Student: The target is the flagellar protein FliT from Eubacteriales: MNTELEGLLNQYREYTLKLINVVEEELYDDVEGLLTKREHIIDQINSNQHTKDEFSKVAKDLQILILQKKLTDLMNQKKSKIKNKLKSMAKNKSARKSYNKKFSVDSLFFNKKM

The starting minibinder is: MKKVVLADNEDFKAEAEKVSETLYNVIITVKPSDEAYEELGKELEEEGYEFEPVKDKNGNPAYLVDLPKDFVKLIKMNFVSDAQAEKLFPDN

Modelled complex:
């Protein structure tokens, strides 16, 4: 059992949970600092001596990717809230939509995981 | 004068610059063609963004889009957050 790797990935998970919480509360000024701290944990994980199998097992057990998807989706949800406010301020814009768009502004502003 | 890259792919480059405590200007440069540029402008208008046609520093056609601070922060932070996950899971 690689106890140091497990501790580092658990710290990563804890910062992901903190990020989810501050984004939920719309405290966006706190997000950059949390991401900076999470970046330092990534550096420590990548400097840790471990196998790919050790990493994959612990990351799965701690639900790292599941929580990351939740964070990404939540940030997109909050961006949509702001976008909807912008649309109401634009008021008289046509509601006519292009159903066969080859190209979307949303691809610039919203993250799609897959 | 600080610029933040929000996106840089084969079709677009988007850079944000802080204008005030509540507002950012985002310059979107369209790389591929005049048709892609016109399509982006049409979409920006249909979605209700406040924007204007401009030229970037290299003379390439672009749009200047006015966006609230929190929107730009969320764009940047979501990008950074996903990039961190990609550093951790590059083969997954």
């Amino acid at each position: 059992m690689n106890t140091e790797l497990e501790g580092l990935l658990n710290q990563y998970r804890e910062y992901t949970l903190k990020l989810i919480n501050v984004v939920e509360e719309e405290l966006y000024d706190d997000v950059e600092g949390l991401l900076t701290k999470r970046e330092h944990i990534i550096d420590q994980i990548n400097s840790n001596q471990h196998t790919k199998d050790e990493f994959s097992k612990v990351a799965k057990d701690l639900q790292i990717l599941i929580l990351q998807k939740k964070l990404t989706d939540l940030m997109n949800q909050k961006k949509s809230k702001i976008k909807n406010k912008l649309k109401s301020m634009a008021k008289n814009k046509s509601a006519r939509k292009s159903y066969n768009k080859k190209f979307s502004v949303d691809s610039l502003f919203f993250n799609k995981k897959m | 004068m600080k610029k933040v890259v929000l996106a840089d792919n084969e079709d677009f480059k988007a850079e944000a610059e802080k204008v005030s405590e509540t507002l950012y200007n985002v310059i979107i440069t369209v790389k591929p063609s005049d048709e892609a540029y016109e399509e982006l402008g049409k979409e920006l208008e249909e979605e209700g963004y406040e924007f204007e046609p401009v030229k970037d520093k290299n003379g390439n056609p672009a749009y200047l889009v006015d966006l609230p601070k929190d929107f730009v922060k969320l764009i940047k932070m979501n990008f950074v957050s996903d990039a961190q996950a990609e550093k951790l899971f590059p083969d997954n």

Tutor: All structures here are computer models, and every effect on binding is predicted from them rather than measured.

Student: What happens if the binder changes alanine 36 to lysine, asparagine 78 to leucine and lysine 87 to leucine?

Tutor: Computed binding holds level. In the binder's second helix, Leu78 still touches target Thr72 and Met75 but cannot hydrogen-bond to Asn76. Leu87 trades a salt bridge with target Glu39 for contact with Ile42, and Lys36 finds no partner. Nonpolar contact may offset the polar losses. The starting design remains the incumbent.

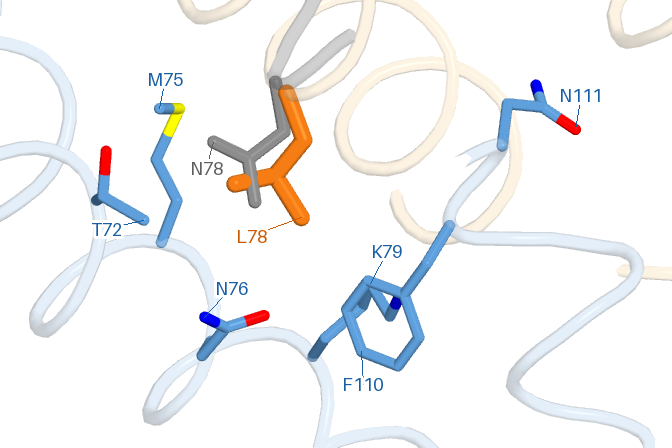
Asparagine 78 to leucine near target Thr72, Met75 and Asn76, with the old side chain gray, the new one orange and target residues blue. Dashes in these pictures mark polar contacts in a single prediction; the text follows the consensus of the predictions, so the two can differ.

Student: And phenylalanine 12 to valine, glutamate 47 to tyrosine and proline 68 to tryptophan?

Tutor: This variant ranks about the same, so it is set aside. The smaller Val12 keeps target Leu108 but loses Phe103. Tyr47 gives up the salt bridge to target Lys83 while reaching Val105, and Trp68 extends from target Leu86 to Ile82.

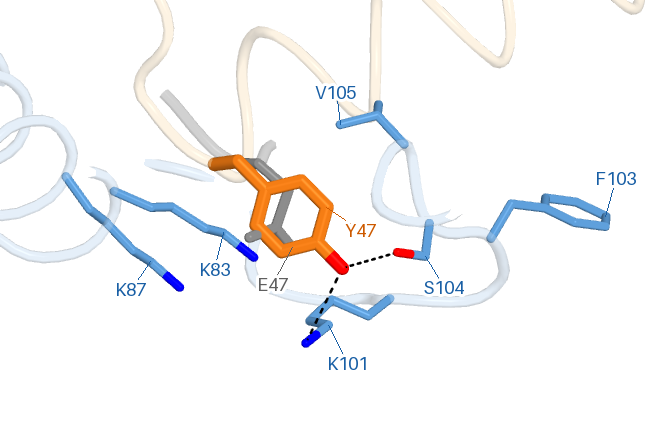
Glutamate 47 to tyrosine, near target Lys83 and Val105.

Student: What about alanine 36 to leucine with leucine 40 to methionine?

Tutor: They are expected neither to help nor to hurt. Both lie in the binder's first helix. Leu36 firms up a marginal contact with target Phe103, while Met40 keeps Phe103 and exchanges Val105 for Leu108. This patch seems to tolerate different nonpolar shapes. The incumbent stays.

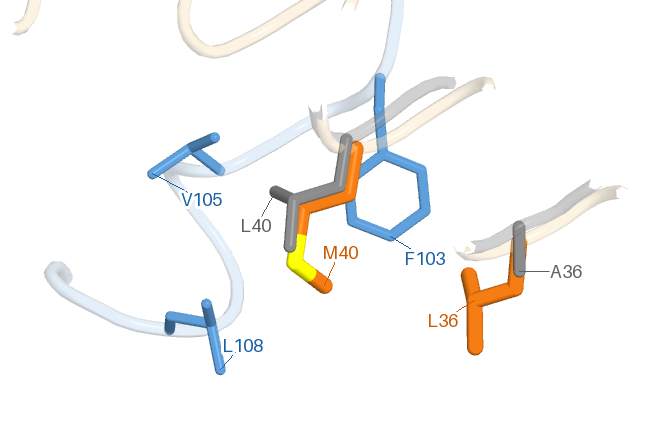
Leucine 40 to methionine and alanine 36 to leucine, with target Phe103, Val105 and Leu108.

Student: Lysine 69 to tyrosine and valine 80 to glutamate?

Tutor: The ranking hardly moves, and neither is kept. Position 69 only grazes target Asp29 either way. The charged Glu80 loses most of valine's contact with target Leu35, perhaps offset by binder Met77 and Phe79 reaching target Tyr28 and Phe110, respectively.

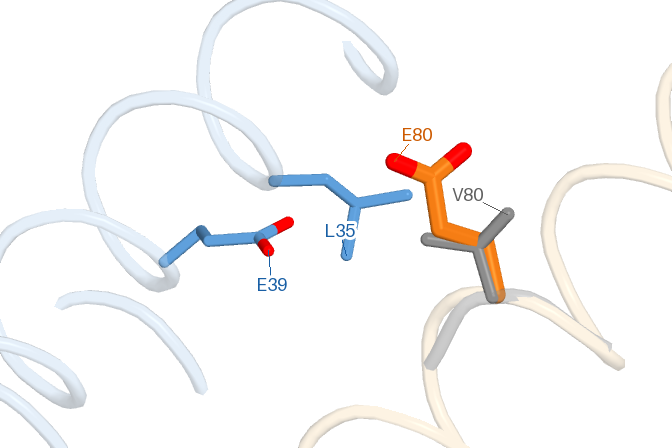
Valine 80 to glutamate, beside target Leu35 and Glu39.

Student: How do leucine 88 to isoleucine and aspartate 91 to tyrosine fare?

Tutor: They make an equivalent predicted binder, so the incumbent stands. Ile88 stays in the target's hydrophobic pocket of Tyr12, Ile42 and Phe55, though it misses Ile45. In the final loop, Asp91 only brushes target Lys52, and tyrosine makes no lasting contact.

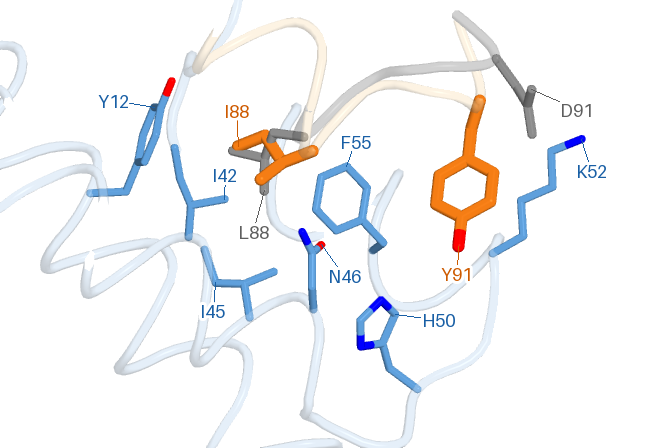
Leucine 88 to isoleucine and aspartate 91 to tyrosine, with target Tyr12, Ile42, Ile45, Lys52 and Phe55.

Student: Proline 32 to alanine and phenylalanine 79 to glycine?

Tutor: Computed binding goes up, making this the new incumbent. The changed residues' contacts don't explain it: loop position 32 stays off the target, and helix position 79 only skims target Asn111. Elsewhere, binder Ile28 gains target Phe109 and binder Leu40 gains Leu108, so the benefit may be indirect.

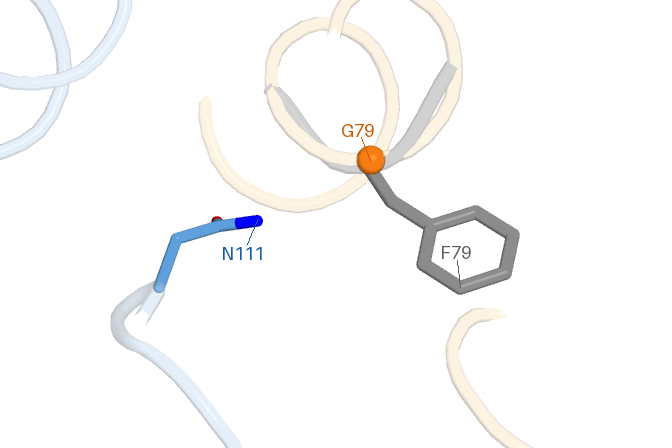
Phenylalanine 79 to glycine, near target Asn111.

Student: From there, glutamate 43 to asparagine and aspartate 82 to leucine?

Tutor: The pair is expected to hurt and is dropped. Binder Glu43 forms a salt bridge with target Lys101 and a hydrogen bond to the Val105 backbone; Asn43 makes neither. Leu82 cannot reproduce aspartate's hydrogen bonds to target Gln68, Thr72 and Asn111. Either loss could be responsible.

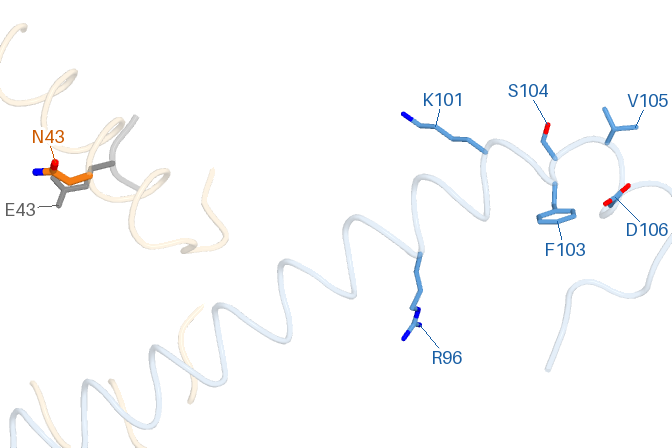
Glutamate 43 to asparagine, with target Lys101, Ser104 and Val105.

Student: Leucine 44 to glycine with phenylalanine 71 to tryptophan?

Tutor: That ranks worse, leaving the incumbent in place. Without a side chain, Gly44 nearly loses target Val105, and glycine can also destabilize a helix. The larger Trp71 keeps target Lys79, Ile82 and Phe109 and adds Lys83 and Leu86, but loses Phe110. The two effects can't be separated.

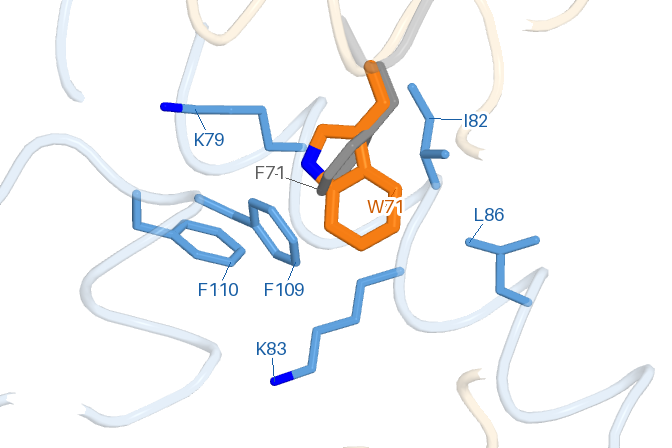
Phenylalanine 71 to tryptophan, among target Lys79, Ile82, Lys83, Leu86, Phe109 and Phe110.

Student: Lysine 76 to histidine and asparagine 92 to glutamine?

Tutor: This is a better predicted binder and becomes the incumbent. Position 76 has no stable target contact before or after. At the binder's C-terminus, the longer glutamine rests against target Leu65, which asparagine scarcely reaches. That may contribute, though His76 could matter too.

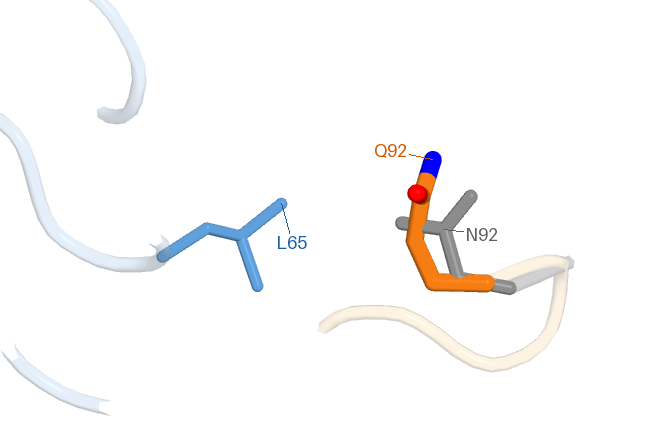
Asparagine 92 to glutamine, beside target Leu65.

Student: Leucine 40 to glutamine and proline 68 to phenylalanine?

Tutor: Computed binding goes down sharply, and both are discarded. The binder adopts a different pose. Leu40 lies against target Val105 and Leu108, whereas polar Gln40 holds nothing; position 68 still meets target Leu86. Since variants with Met40 or Trp68 rank level, lost hydrophobicity at 40 is the likelier cause.

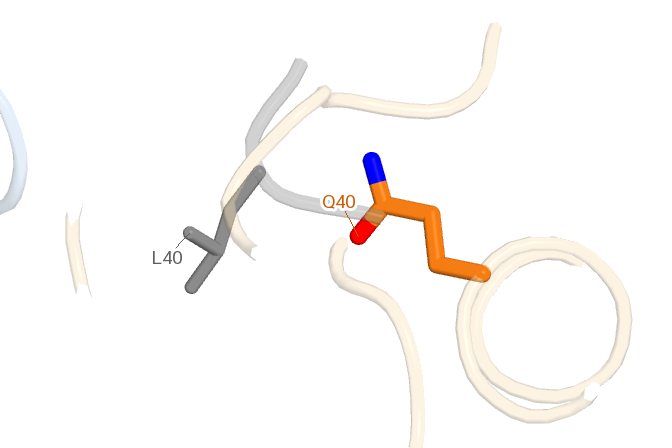
Leucine 40 to glutamine, with the old binder laid onto the new pose and no target residue close enough to draw.

Student: Glutamate 43 to leucine and isoleucine 75 to lysine?

Tutor: The variant ranks far worse, so the incumbent stays. Leu43 touches target Phe103 but forfeits the Lys101 salt bridge and the Val105 backbone hydrogen bond. Lys75 leaves target Phe109 for Phe110 and Lys79, placing two positive charges close together. Repulsion plausibly compounds the lost polar bonds.

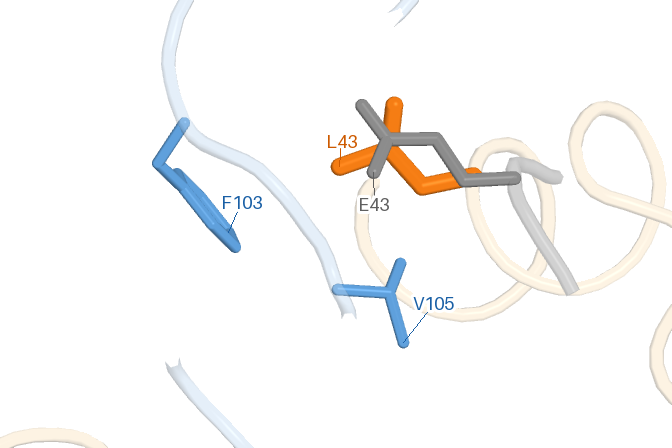
Glutamate 43 to leucine near target Phe103 and Val105, with the old binder laid onto the new pose.

Student: Asparagine 78 to methionine and aspartate 82 to tyrosine?

Tutor: They give a poorer predicted binder and are not kept. Met78 stays against target Met75 but drops the hydrogen bonds to Asn76 and Asn111. Tyr82 loses aspartate's whole network with target Gln68, Thr72 and Asn111, and the pose shifts. The earlier Leu78 variant ranks level, so suspicion falls more on position 82.

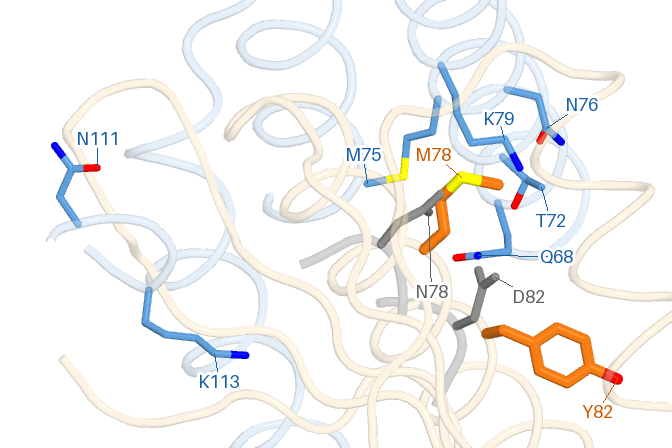
Asparagine 78 to methionine and aspartate 82 to tyrosine, with target Gln68, Thr72, Met75, Asn76 and Asn111.

Student: Phenylalanine 71 to glutamate and methionine 77 to tyrosine?

Tutor: Computed binding goes down, and the incumbent holds. Glu71 abandons the ring's contacts with target Lys79, Ile82, Phe109 and Phe110, and brings its negative charge near Asp106. Tyr77 retains target Val31, Glu32 and Leu35 and adds Met75, so the cost probably lies at 71.

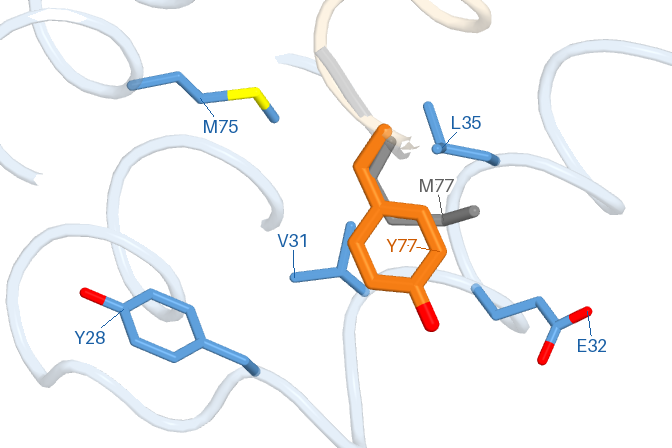
Methionine 77 to tyrosine, with target Val31, Glu32, Leu35 and Met75.

Student: Phenylalanine 12 to leucine and leucine 74 to valine?

Tutor: These are expected to hurt, so neither carries forward. On its strand, Leu12 preserves contact with target Phe103 and Leu108. The shorter Val74 keeps target Tyr28, Met75 and Lys79 but no longer reaches Lys78. Valine also suits helices less well than leucine, which may add to the loss.

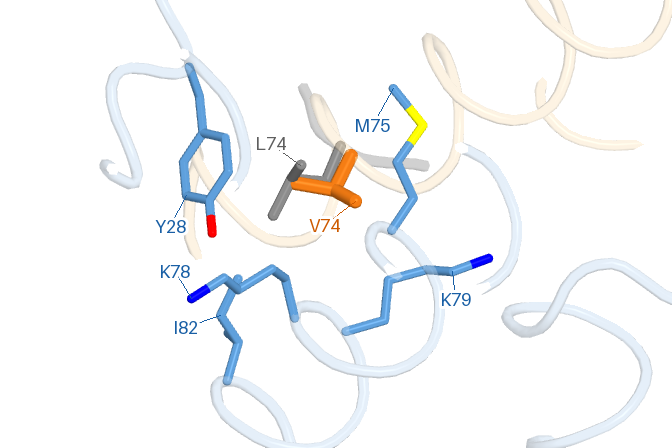
Leucine 74 to valine, among target Tyr28, Met75, Lys78 and Lys79.

Student: Phenylalanine 12 to alanine, glutamate 43 to threonine and glutamine 84 to histidine?

Tutor: This variant ranks better and takes over as incumbent. Even Ala12 touches target Phe103 and Leu108. Thr43 loses the salt bridge to target Lys101 but, unlike asparagine or leucine there, keeps the Val105 backbone hydrogen bond. His84 gives up hydrogen bonds to target Leu35 and Glu39, keeps one to Arg38, and lays its ring against all three and Ile42. No single change can claim the gain.

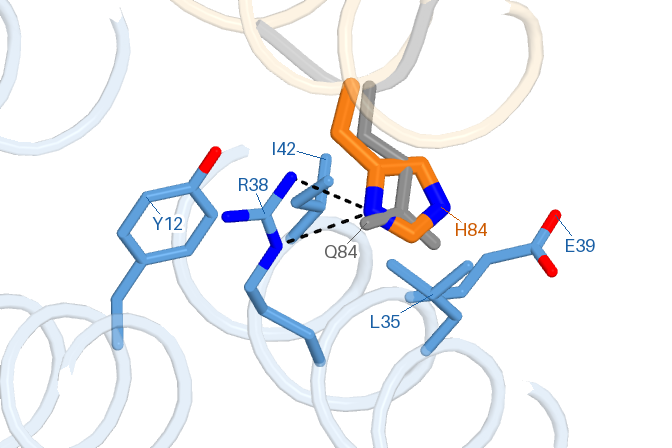
Glutamine 84 to histidine, with target Leu35, Arg38, Glu39 and Ile42.

Student: Asparagine 9 to leucine, isoleucine 28 to valine and glutamate 45 to isoleucine?

Tutor: The result is a poorer predicted binder, and all three are dropped. Leu9 gains target Ser107 and Leu108, but Val28, on another strand, loses Phe109 and most of its contact with Leu108. Ile45 loses a marginal contact with target Asn92. Binder Asp82's hydrogen bond to target Asn111 also disappears. Shortening residue 28 may outweigh the gain at 9.

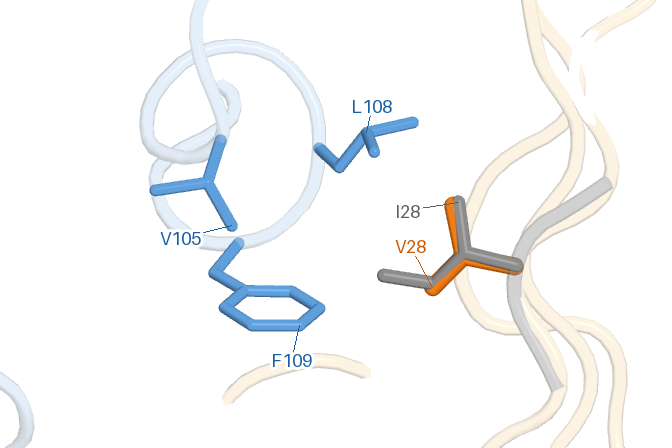
Isoleucine 28 to valine, near target Val105, Leu108 and Phe109.

Student: Which design is best overall?

Tutor: The last incumbent, which ranks far better than the start and has a confidently modelled interface. It carries Ala12, Ala32, Thr43, His76, Gly79, His84 and Gln92: MKKVVLADNEDAKAEAEKVSETLYNVIITVKASDEAYEELGKTLEEEGYEFEPVKDKNGNPAYLVDLPKDFVKLIHMNGVSDAHAEKLFPDQ

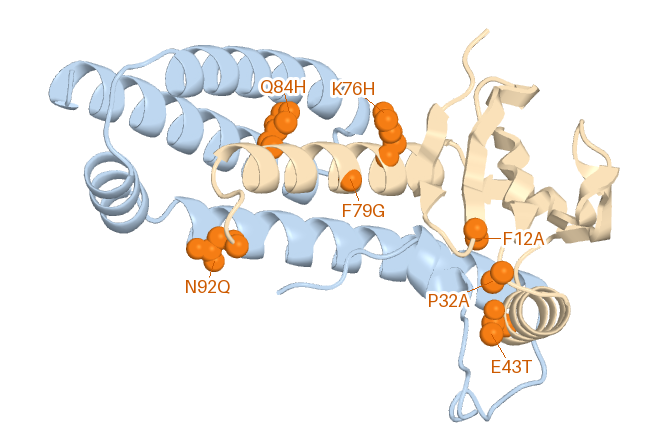
The final complex, with the target pale blue, the binder pale orange and side chains that differ from the start as orange spheres.

Student: So what does this target want from a binder?

Tutor: The predictions favor nonpolar cover for target Phe103, Val105, Leu108 and Phe109, supplied by binder Ile28, Leu40, Leu44, Phe71 and Ile75. Position 12 can be small. Along the target's helices, binder Leu74 and Met77 add hydrophobic contact, while Leu88 and Phe89 cover the region around target Phe55.

They also favor well-placed polar groups: aspartate at binder position 82 for target Gln68, Thr72 and Asn111; Ser81 and His84 for target Arg38; and a residue at 43, such as threonine, that hydrogen-bonds to the Val105 backbone.

Avoid charge at binder positions 71 and 75, a polar residue at 40, shorter side chains at 28, 44 and 74, and leucine or tyrosine at 82. Because the changes come in groups, each of these preferences is an inference.